User: The target is the SqdX protein from an unclassified Faecalibacterium.

Target sequence: MTVEDRQKCRAALWHWKLIERQTDPRNLSWAQALRRTAAYYERRDPIRAGILKERYRRHRTEEQVLEELHIGRTTYQKANTDLMSTLAVYAAQEGAL

Starting minibinder: DEEQEEVERLGAQIQDLGGSRATSRFLNELMDPSINRRKARAAIRRARRAARRLAREKGVPLQ

Predicted starting complex, target first:
């Protein structure tokens, strides 16, 4: 995954609430990719689902997320990388990447 | 974060006023890989102007 692709995935996560309201076809691919990413983790991985909620929908600080989910920074960094990788795969399939 | 709350509020307002292209432009600016704090603030100012323009065209108050 290129640096640019990772930056786009992070921006898409960060602006998720704005993206999900889009009706412009150019942005529907990102909206669907985000939905698929969330659905993948929803009942499968409480840590990654929690990061999606607390970090990317509620925009809590990283320290607040660590505290809320009772995880360490290494666990958080790995989980966050996994989220961006999963989003990148779905975004490519949807045509956003 | 007050800035992100404003971003989301502005995006929703513009979209609700039928400004899908303006919301899309706003989002594209925010997702640009070269984004920084100064560019983000400029994008917010442009979105505010778009929201005011659309509200005036529709004859509704901007909230």
């Amino acid at each position: 995954m290129t640096v640019e692709d990772r930056q786009k995935c992070r921006a898409a996560l960060w602006h998720w609430k704005l993206i999900e309201r889009q009706t412009d076809p150019r942005n529907l691919s990102w909206a669907q990719a985000l939905r698929r990413t969330a659905a993948y983790y929803e009942r499968r991985d409480p840590i990654r689902a929690g990061i999606l909620k607390e970090r990317y929908r509620r925009h809590r600080t990283e320290e607040q997320v660590l505290e809320e989910l009772h995880i360490g920074r290494t666990t958080y960094q790995k989980a966050n990388t996994d989220l961006m990788s999963t989003l990148a795969v779905y975004a490519a399939q949807e045509g956003a990447l | 974060d007050e800035e992100q709350e404003e971003v989301e509020r502005l995006g929703a307002q513009i979209q609700d006023l039928g400004g899908s292209r303006a919301t899309s432009r706003f989002l594209n600016e925010l997702m640009d890989p070269s984004i920084n704090r100064r560019k983000a603030r400029a994008a917010i100012r442009r979105a505010r102007r778009a929201a005011r323009r659309l509200a005036r065209e529709k004859g509704v108050p901007l909230q």

Reply: All structures and binding outcomes here are computed predictions, not experimental measurements.

User: In the first round, would a binder with E8Q and F26H bind less well than the starting design?

Reply: Yes, far less well, the model predicts. Originally, binder Glu8 rests against target Lys17, and binder Phe26 against target Leu18. The variant has no reliable placement, perhaps because it loses both a charge that suits lysine and a nonpolar partner for leucine.

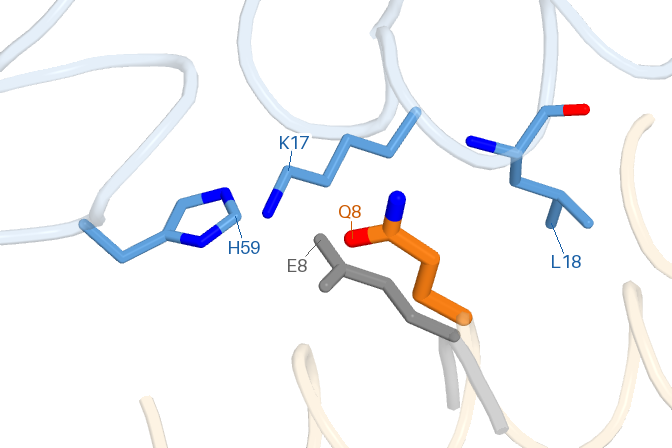
E8Q overlaid on the earlier pose, with the old side chain gray, the new one orange, and target Lys17, Leu18 and His59 blue. Each close-up shows one of several predicted models, with close polar atoms joined by dashes; the discussion ignores those that don't recur across predictions.

User: How do E8R and S24A alter recognition of the target?

Reply: Predicted recognition worsens. Binder Arg8 trades target Lys17 for a hydrogen bond to His59. Binder Ala24 still touches target Asp24, but lacks the serine's hydrogen bonds to Asp24 and Asn27. Either swap could be responsible.

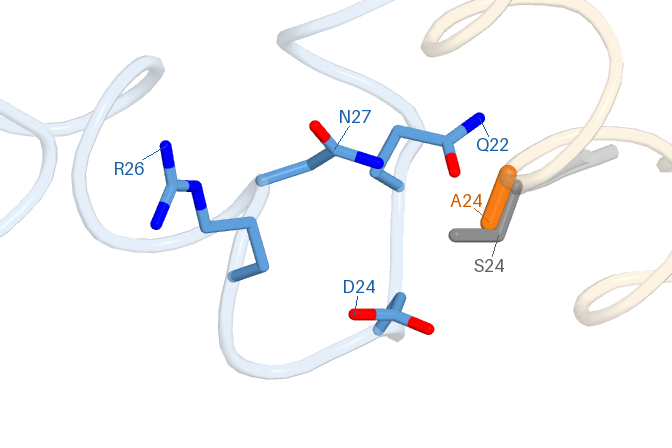
S24A beside target Gln22, Asp24, Arg26 and Asn27.

User: Do A12P, Q15H and S24T weaken the interaction?

Reply: Yes, it is predicted to weaken. The binder shifts, and its Pro12 loses alanine's contact with target Arg21. Binder His15 hydrogen-bonds to target Arg21 instead of Thr23, and binder Thr24 to target Gln22 instead of Asp24 and Asn27. Proline may also distort the first helix.

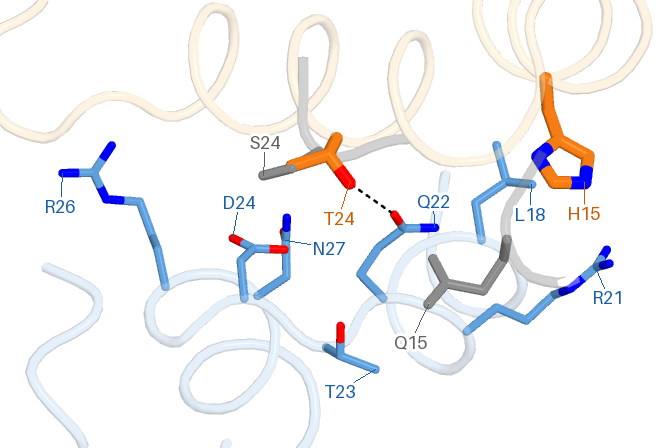
S24T and Q15H with target Arg21, Gln22, Thr23, Asp24 and Asn27.

User: Would the Q15R, F26Y variant bind less well?

Reply: Yes, predicted binding is much poorer. Binder Gln15 normally hydrogen-bonds to target Thr23, but this variant's contacts are uncertain. Target Arg21 may repel the new arginine, and tyrosine's hydroxyl may sit badly near target Leu18.

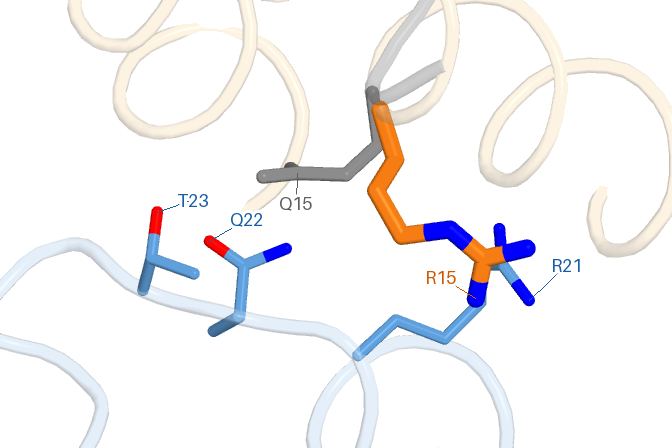
Q15R overlaid on the earlier pose, near target Arg21, Gln22 and Thr23.

User: What do A12S, R21I and L30M do to recognition?

Reply: It worsens in the model. Binder Ser12 hydrogen-bonds to target Arg21, binder Met30 keeps leucine's contact with target His15, and binder position 21 has no lasting contact either way. The cost may lie elsewhere, in lost hydrogen bonds to target His15 and Thr23.

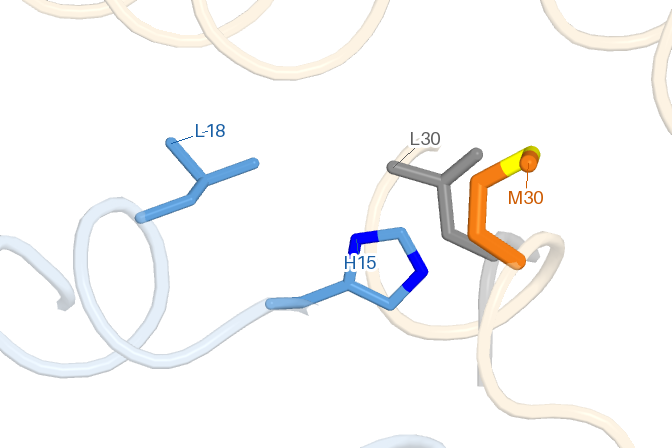
L30M beside target His15 and Leu18.

User: Do S20V, L27I and M31E loosen the interaction?

Reply: Yes, a severe weakening is predicted, with no dependable bound arrangement. Valine cannot make binder Ser20's hydrogen bond to target Thr23. Isoleucine reshapes binder Leu27, which nestles among target Leu18, Ile19, Gln22 and Asn27. Glutamate puts a charge where binder Met31 meets the target's nonpolar Ala11, Ala12 and Trp30.

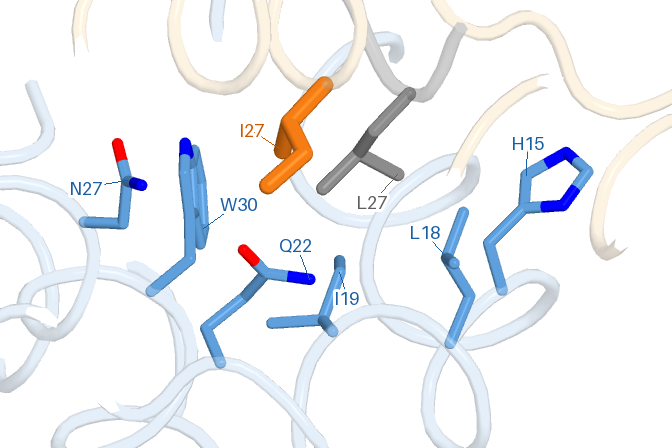
L27I among target Leu18, Ile19, Gln22, Asn27 and Trp30.

User: Would E8K with L27V bind less well?

Reply: Yes, it is expected to bind far less well, and its position is unresolved. Binder Lys8 may repel target Lys17, while the shorter valine may underfill leucine's space by target Leu18 and Ile19.

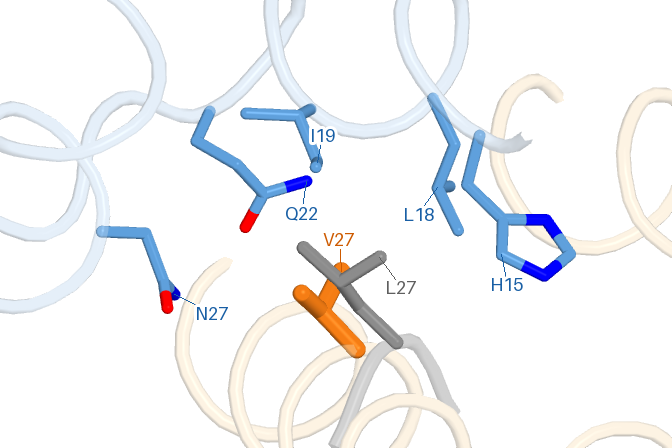
L27V among target Leu18, Ile19, Gln22 and Asn27.

User: How do Q4A, S20H and L27W change recognition?

Reply: Computed recognition worsens sharply, leaving no clear docking. Alanine removes the binder Gln4 amide that hydrogen-bonds to target Trp14 and His15. Histidine replaces a small hydroxyl partner for target Thr23, and tryptophan may overcrowd the leucine site.

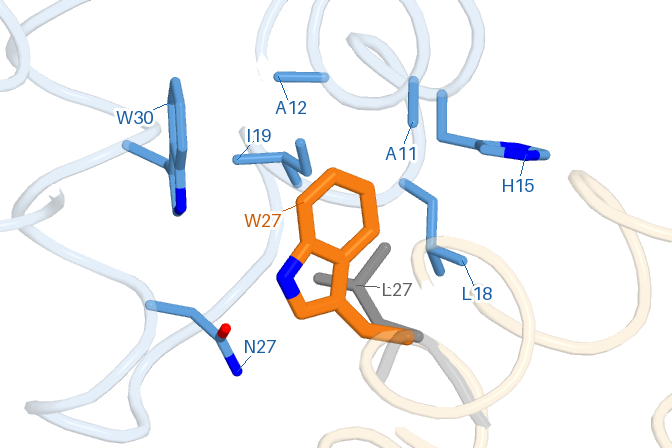
L27W overlaid on the earlier pose, near target Leu18, Ile19, Asn27 and Trp30.

User: Do V7P, A12G and L27I weaken the interaction?

Reply: Yes, greatly, according to the prediction, which gives no trustworthy contacts. Binder Val7 only grazes target His15 and Leu18, but proline and glycine could both destabilize the first helix. L27I again comes with other swaps, so its own effect is unknown.

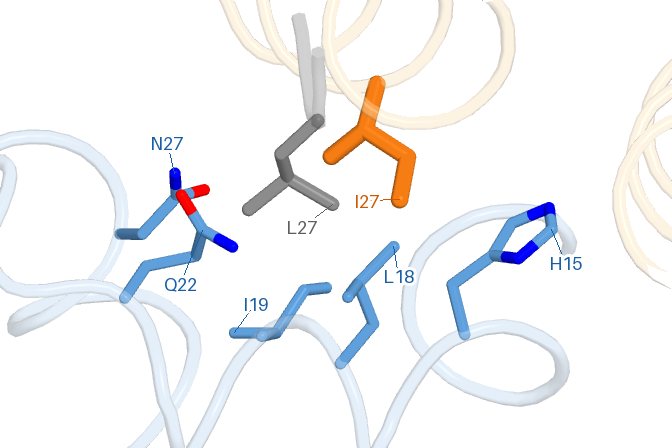
L27I beside target His15, Leu18, Ile19, Gln22 and Asn27.

User: Would D16N with F26A bind less well?

Reply: Yes, modelled binding drops steeply, and the binder cannot be placed with confidence. Neutral asparagine cannot keep binder Asp16's salt bridge to target Arg21, and alanine removes the ring lying against target Leu18. Both losses plausibly matter.

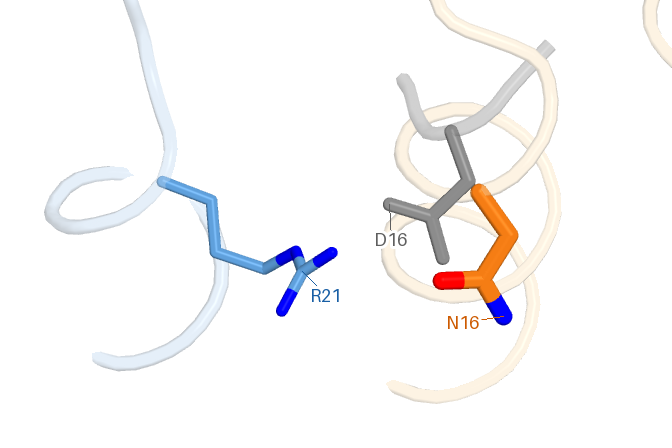
D16N overlaid on the earlier pose, beside target Arg21.

User: How does recognition respond to E8D, Q15R and S24V?

Reply: It is predicted to be far worse, with the fit left uncertain. Aspartate shortens the reach toward target Lys17, arginine brings positive charge near target Arg21, and valine has no hydroxyl for target Asp24 and Asn27.

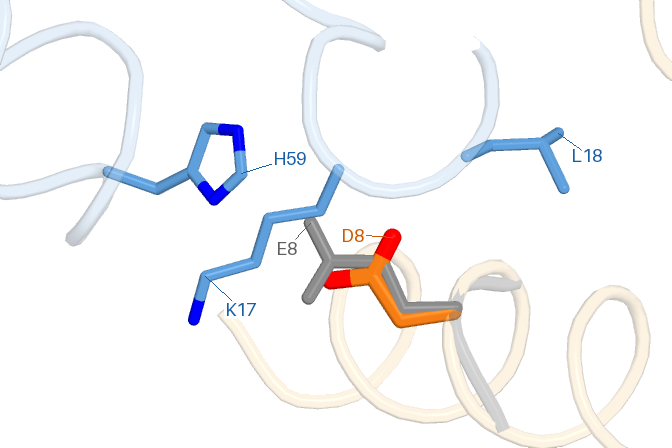
E8D overlaid on the earlier pose, near target Lys17, Leu18 and His59.

User: Do V7T and M31F weaken the interaction?

Reply: Yes, the predicted loss is large, and no convincing complex emerges. Threonine adds polarity near target Leu18, while a rigid phenylalanine may fit target Ala11, Ala12 and Trp30 less readily than flexible methionine. The starting sequence remains the best design so far.

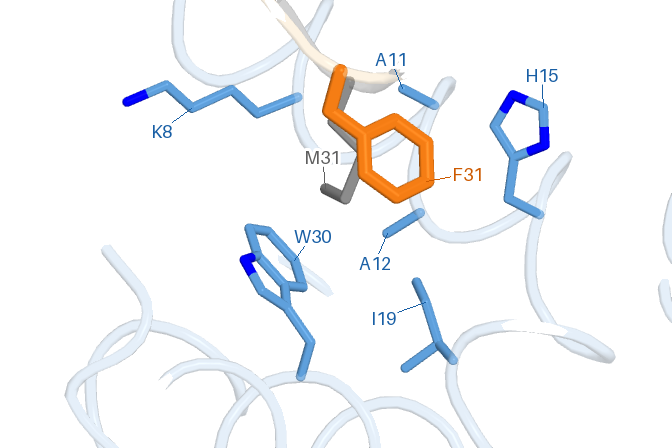
M31F overlaid on the earlier pose, near target Lys8, Ala11, Ala12 and Trp30.

User: Would T23S with S34H bind less well?

Reply: No, it is predicted to bind better. Binder Thr23 only brushes target Leu18 and Gln22, whereas its replacement hydrogen-bonds to Gln22. Binder Val7 and Glu8 also settle against target Leu18, and binder Gln15 bonds to target Arg21's backbone, though a bond to target His15 disappears. Binder loop position 34 has no stable contact before or after, making Ser23 the likelier contributor, but neither swap is isolated. Both carry forward.

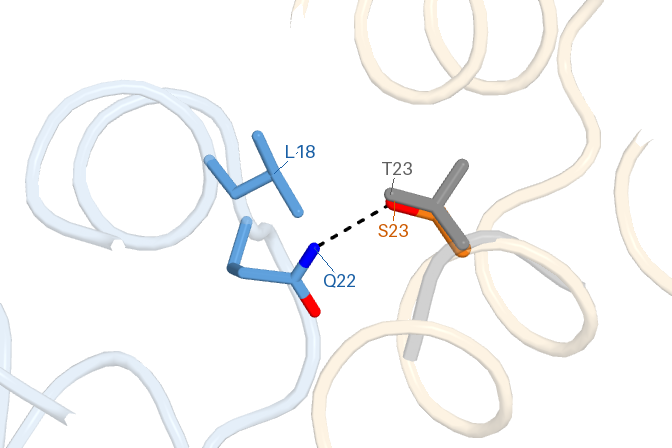
T23S beside target Leu18 and Gln22.

User: On that design, how do A12R, S24E and F26Y alter recognition?

Reply: Predicted recognition falls sharply, without a reliable binding position. Like charges may be clashing: binder Arg12 with target Arg21, and binder Glu24 with target Asp24, formerly serine's partner. Tyrosine also changes the ring facing target Leu18.

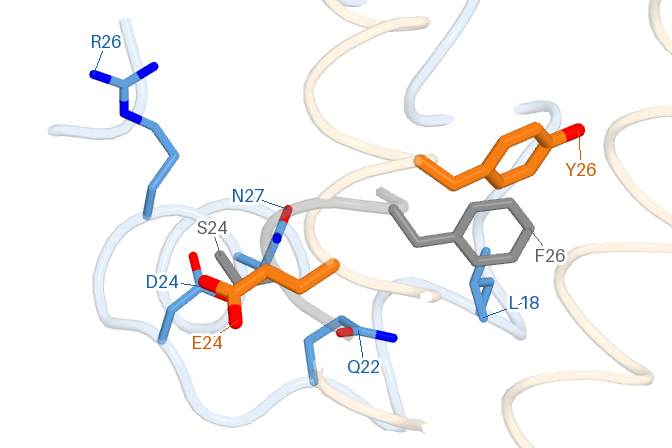
S24E and F26Y with target Leu18, Gln22, Asp24 and Asn27.

User: Do E8F, L27M and P33K weaken the interaction?

Reply: Yes, the computed interaction weakens. The binder shifts, its Phe8 leaving target Lys17 to lie against His15, Leu18 and His59. Binder Met27 keeps leucine's partners except target Asn27. In the binder's loop, Lys33 loses proline's contacts with target Glu4 and Lys8.

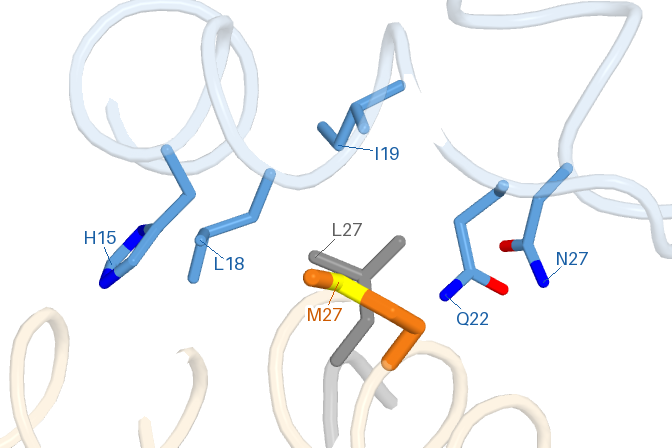
L27M among target Leu18, Ile19, Gln22 and Asn27.

User: Would a variant with Q15L, D16F and S24A bind less well?

Reply: Yes, far less well in the model, which finds no clear fit. These nonpolar side chains cannot reproduce the hydrogen bond and salt bridge to target Arg21, or the hydrogen bonds to target Asp24 and Asn27, which probably explains the drop.

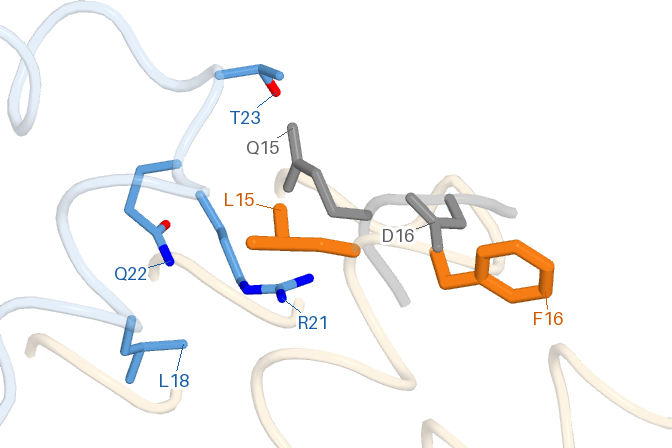
Q15L and D16F near target Leu18, Arg21, Gln22 and Thr23.

User: How do Q4V, A12D and S20T affect recognition?

Reply: Predicted recognition improves. Binder Asp12 turns alanine's simple contact with target Arg21 into a salt bridge, alongside binder Asp16. Binder Thr20 keeps the hydrogen bond to target Thr23 and adds packing there. Binder Val4 still touches target His59 but gives up the bond to Trp14. The charge pairing and packing may outweigh that loss and reduced contact with target Leu18. All three swaps join the best design so far.

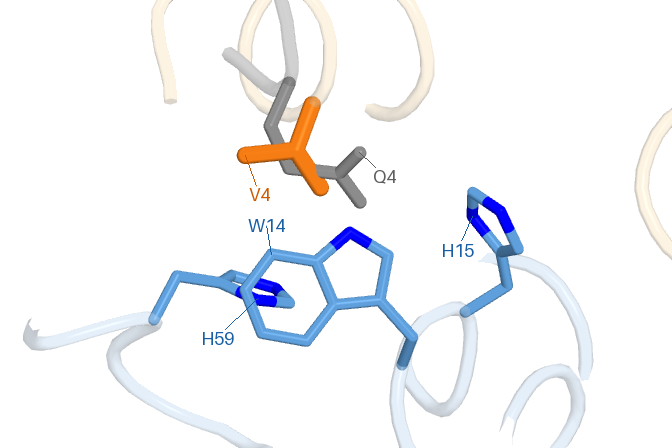
Q4V beside target Trp14, His15 and His59.

User: Do D12A and P33A weaken that design's interaction?

Reply: Yes, it is predicted to weaken greatly. Binder Ala12 still touches target Arg21 but loses the salt bridge, and binder Ala33 loses proline's hold on target Glu4 and Lys8. The loop may also become more flexible.

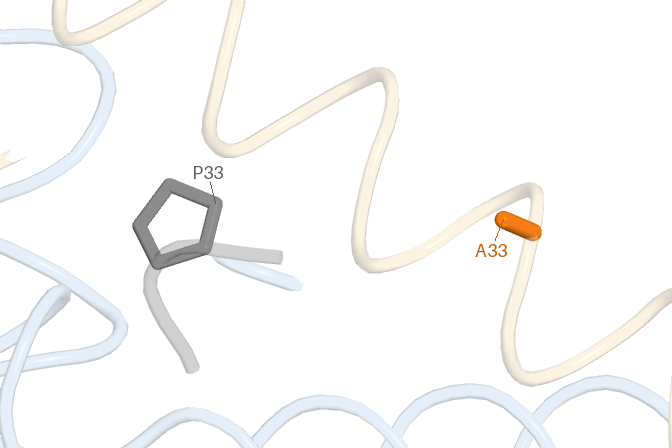
P33A, with the old binder overlaid on the new pose.

User: Would L27K with L30I bind less well than the best design so far?

Reply: Yes, much weaker binding is expected, and the new contacts cannot be established. Lysine brings a charge to leucine's spot against target Leu18 and Ile19, probably a poor match. Isoleucine, branched closer to the backbone, may also disturb the contact with target His15.

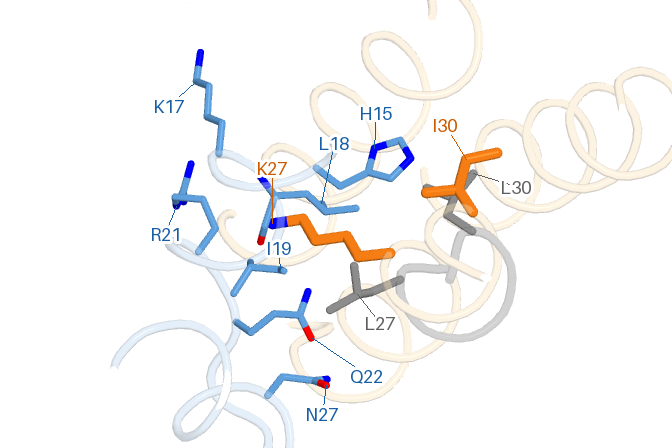
L27K and L30I overlaid on the earlier pose, near target His15, Leu18, Ile19 and Asn27.

User: Which design is best overall?

Reply: The one carrying Q4V, A12D, S20T, T23S and S34H. It is predicted to bind far better than the start, with a confidently modelled interface.

Its sequence: DEEVEEVERLGDQIQDLGGTRASSRFLNELMDPHINRRKARAAIRRARRAARRLAREKGVPLQ

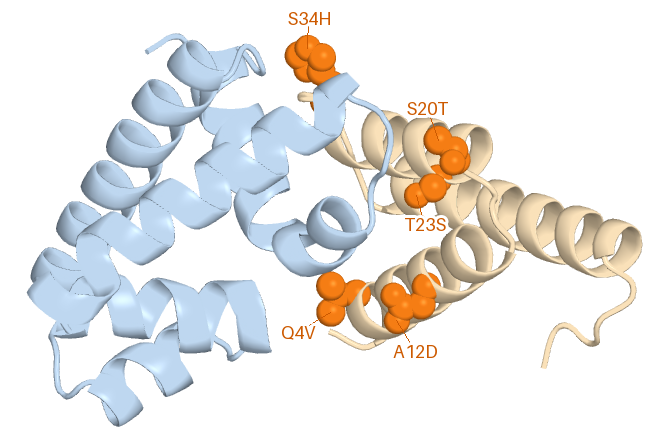
The whole final complex, with the target pale blue, the binder pale orange and the changed side chains as orange spheres.

User: What does this target want from a binder?

Reply: The predictions favor a nonpolar face on the binder's second helix: Phe26 against target Leu18, Leu27 against target Leu18 and Ile19, Leu30 against target His15, and Met31 against target Ala11, Ala12 and Trp30. Binder Pro33 extends that face to target Glu4 and Lys8.

Around it, they favor acidic binder Asp12 and Asp16 paired with target Arg21, and binder Gln15 bonded to that arginine's backbone. Small hydroxyl side chains suit the neighboring polar patch: binder Thr20 for target Thr23, Ser23 for target Gln22, and Ser24 for target Asp24 and Asn27. Binder Val4 and Glu8 meet target His59, with Glu8 also reaching target Lys17.

They disfavor designs that reshape the nonpolar face or add charge to it, put like charges together, remove those hydroxyls, or place proline or glycine within the first helix. Because every round combines swaps, each preference at a single position remains an inference.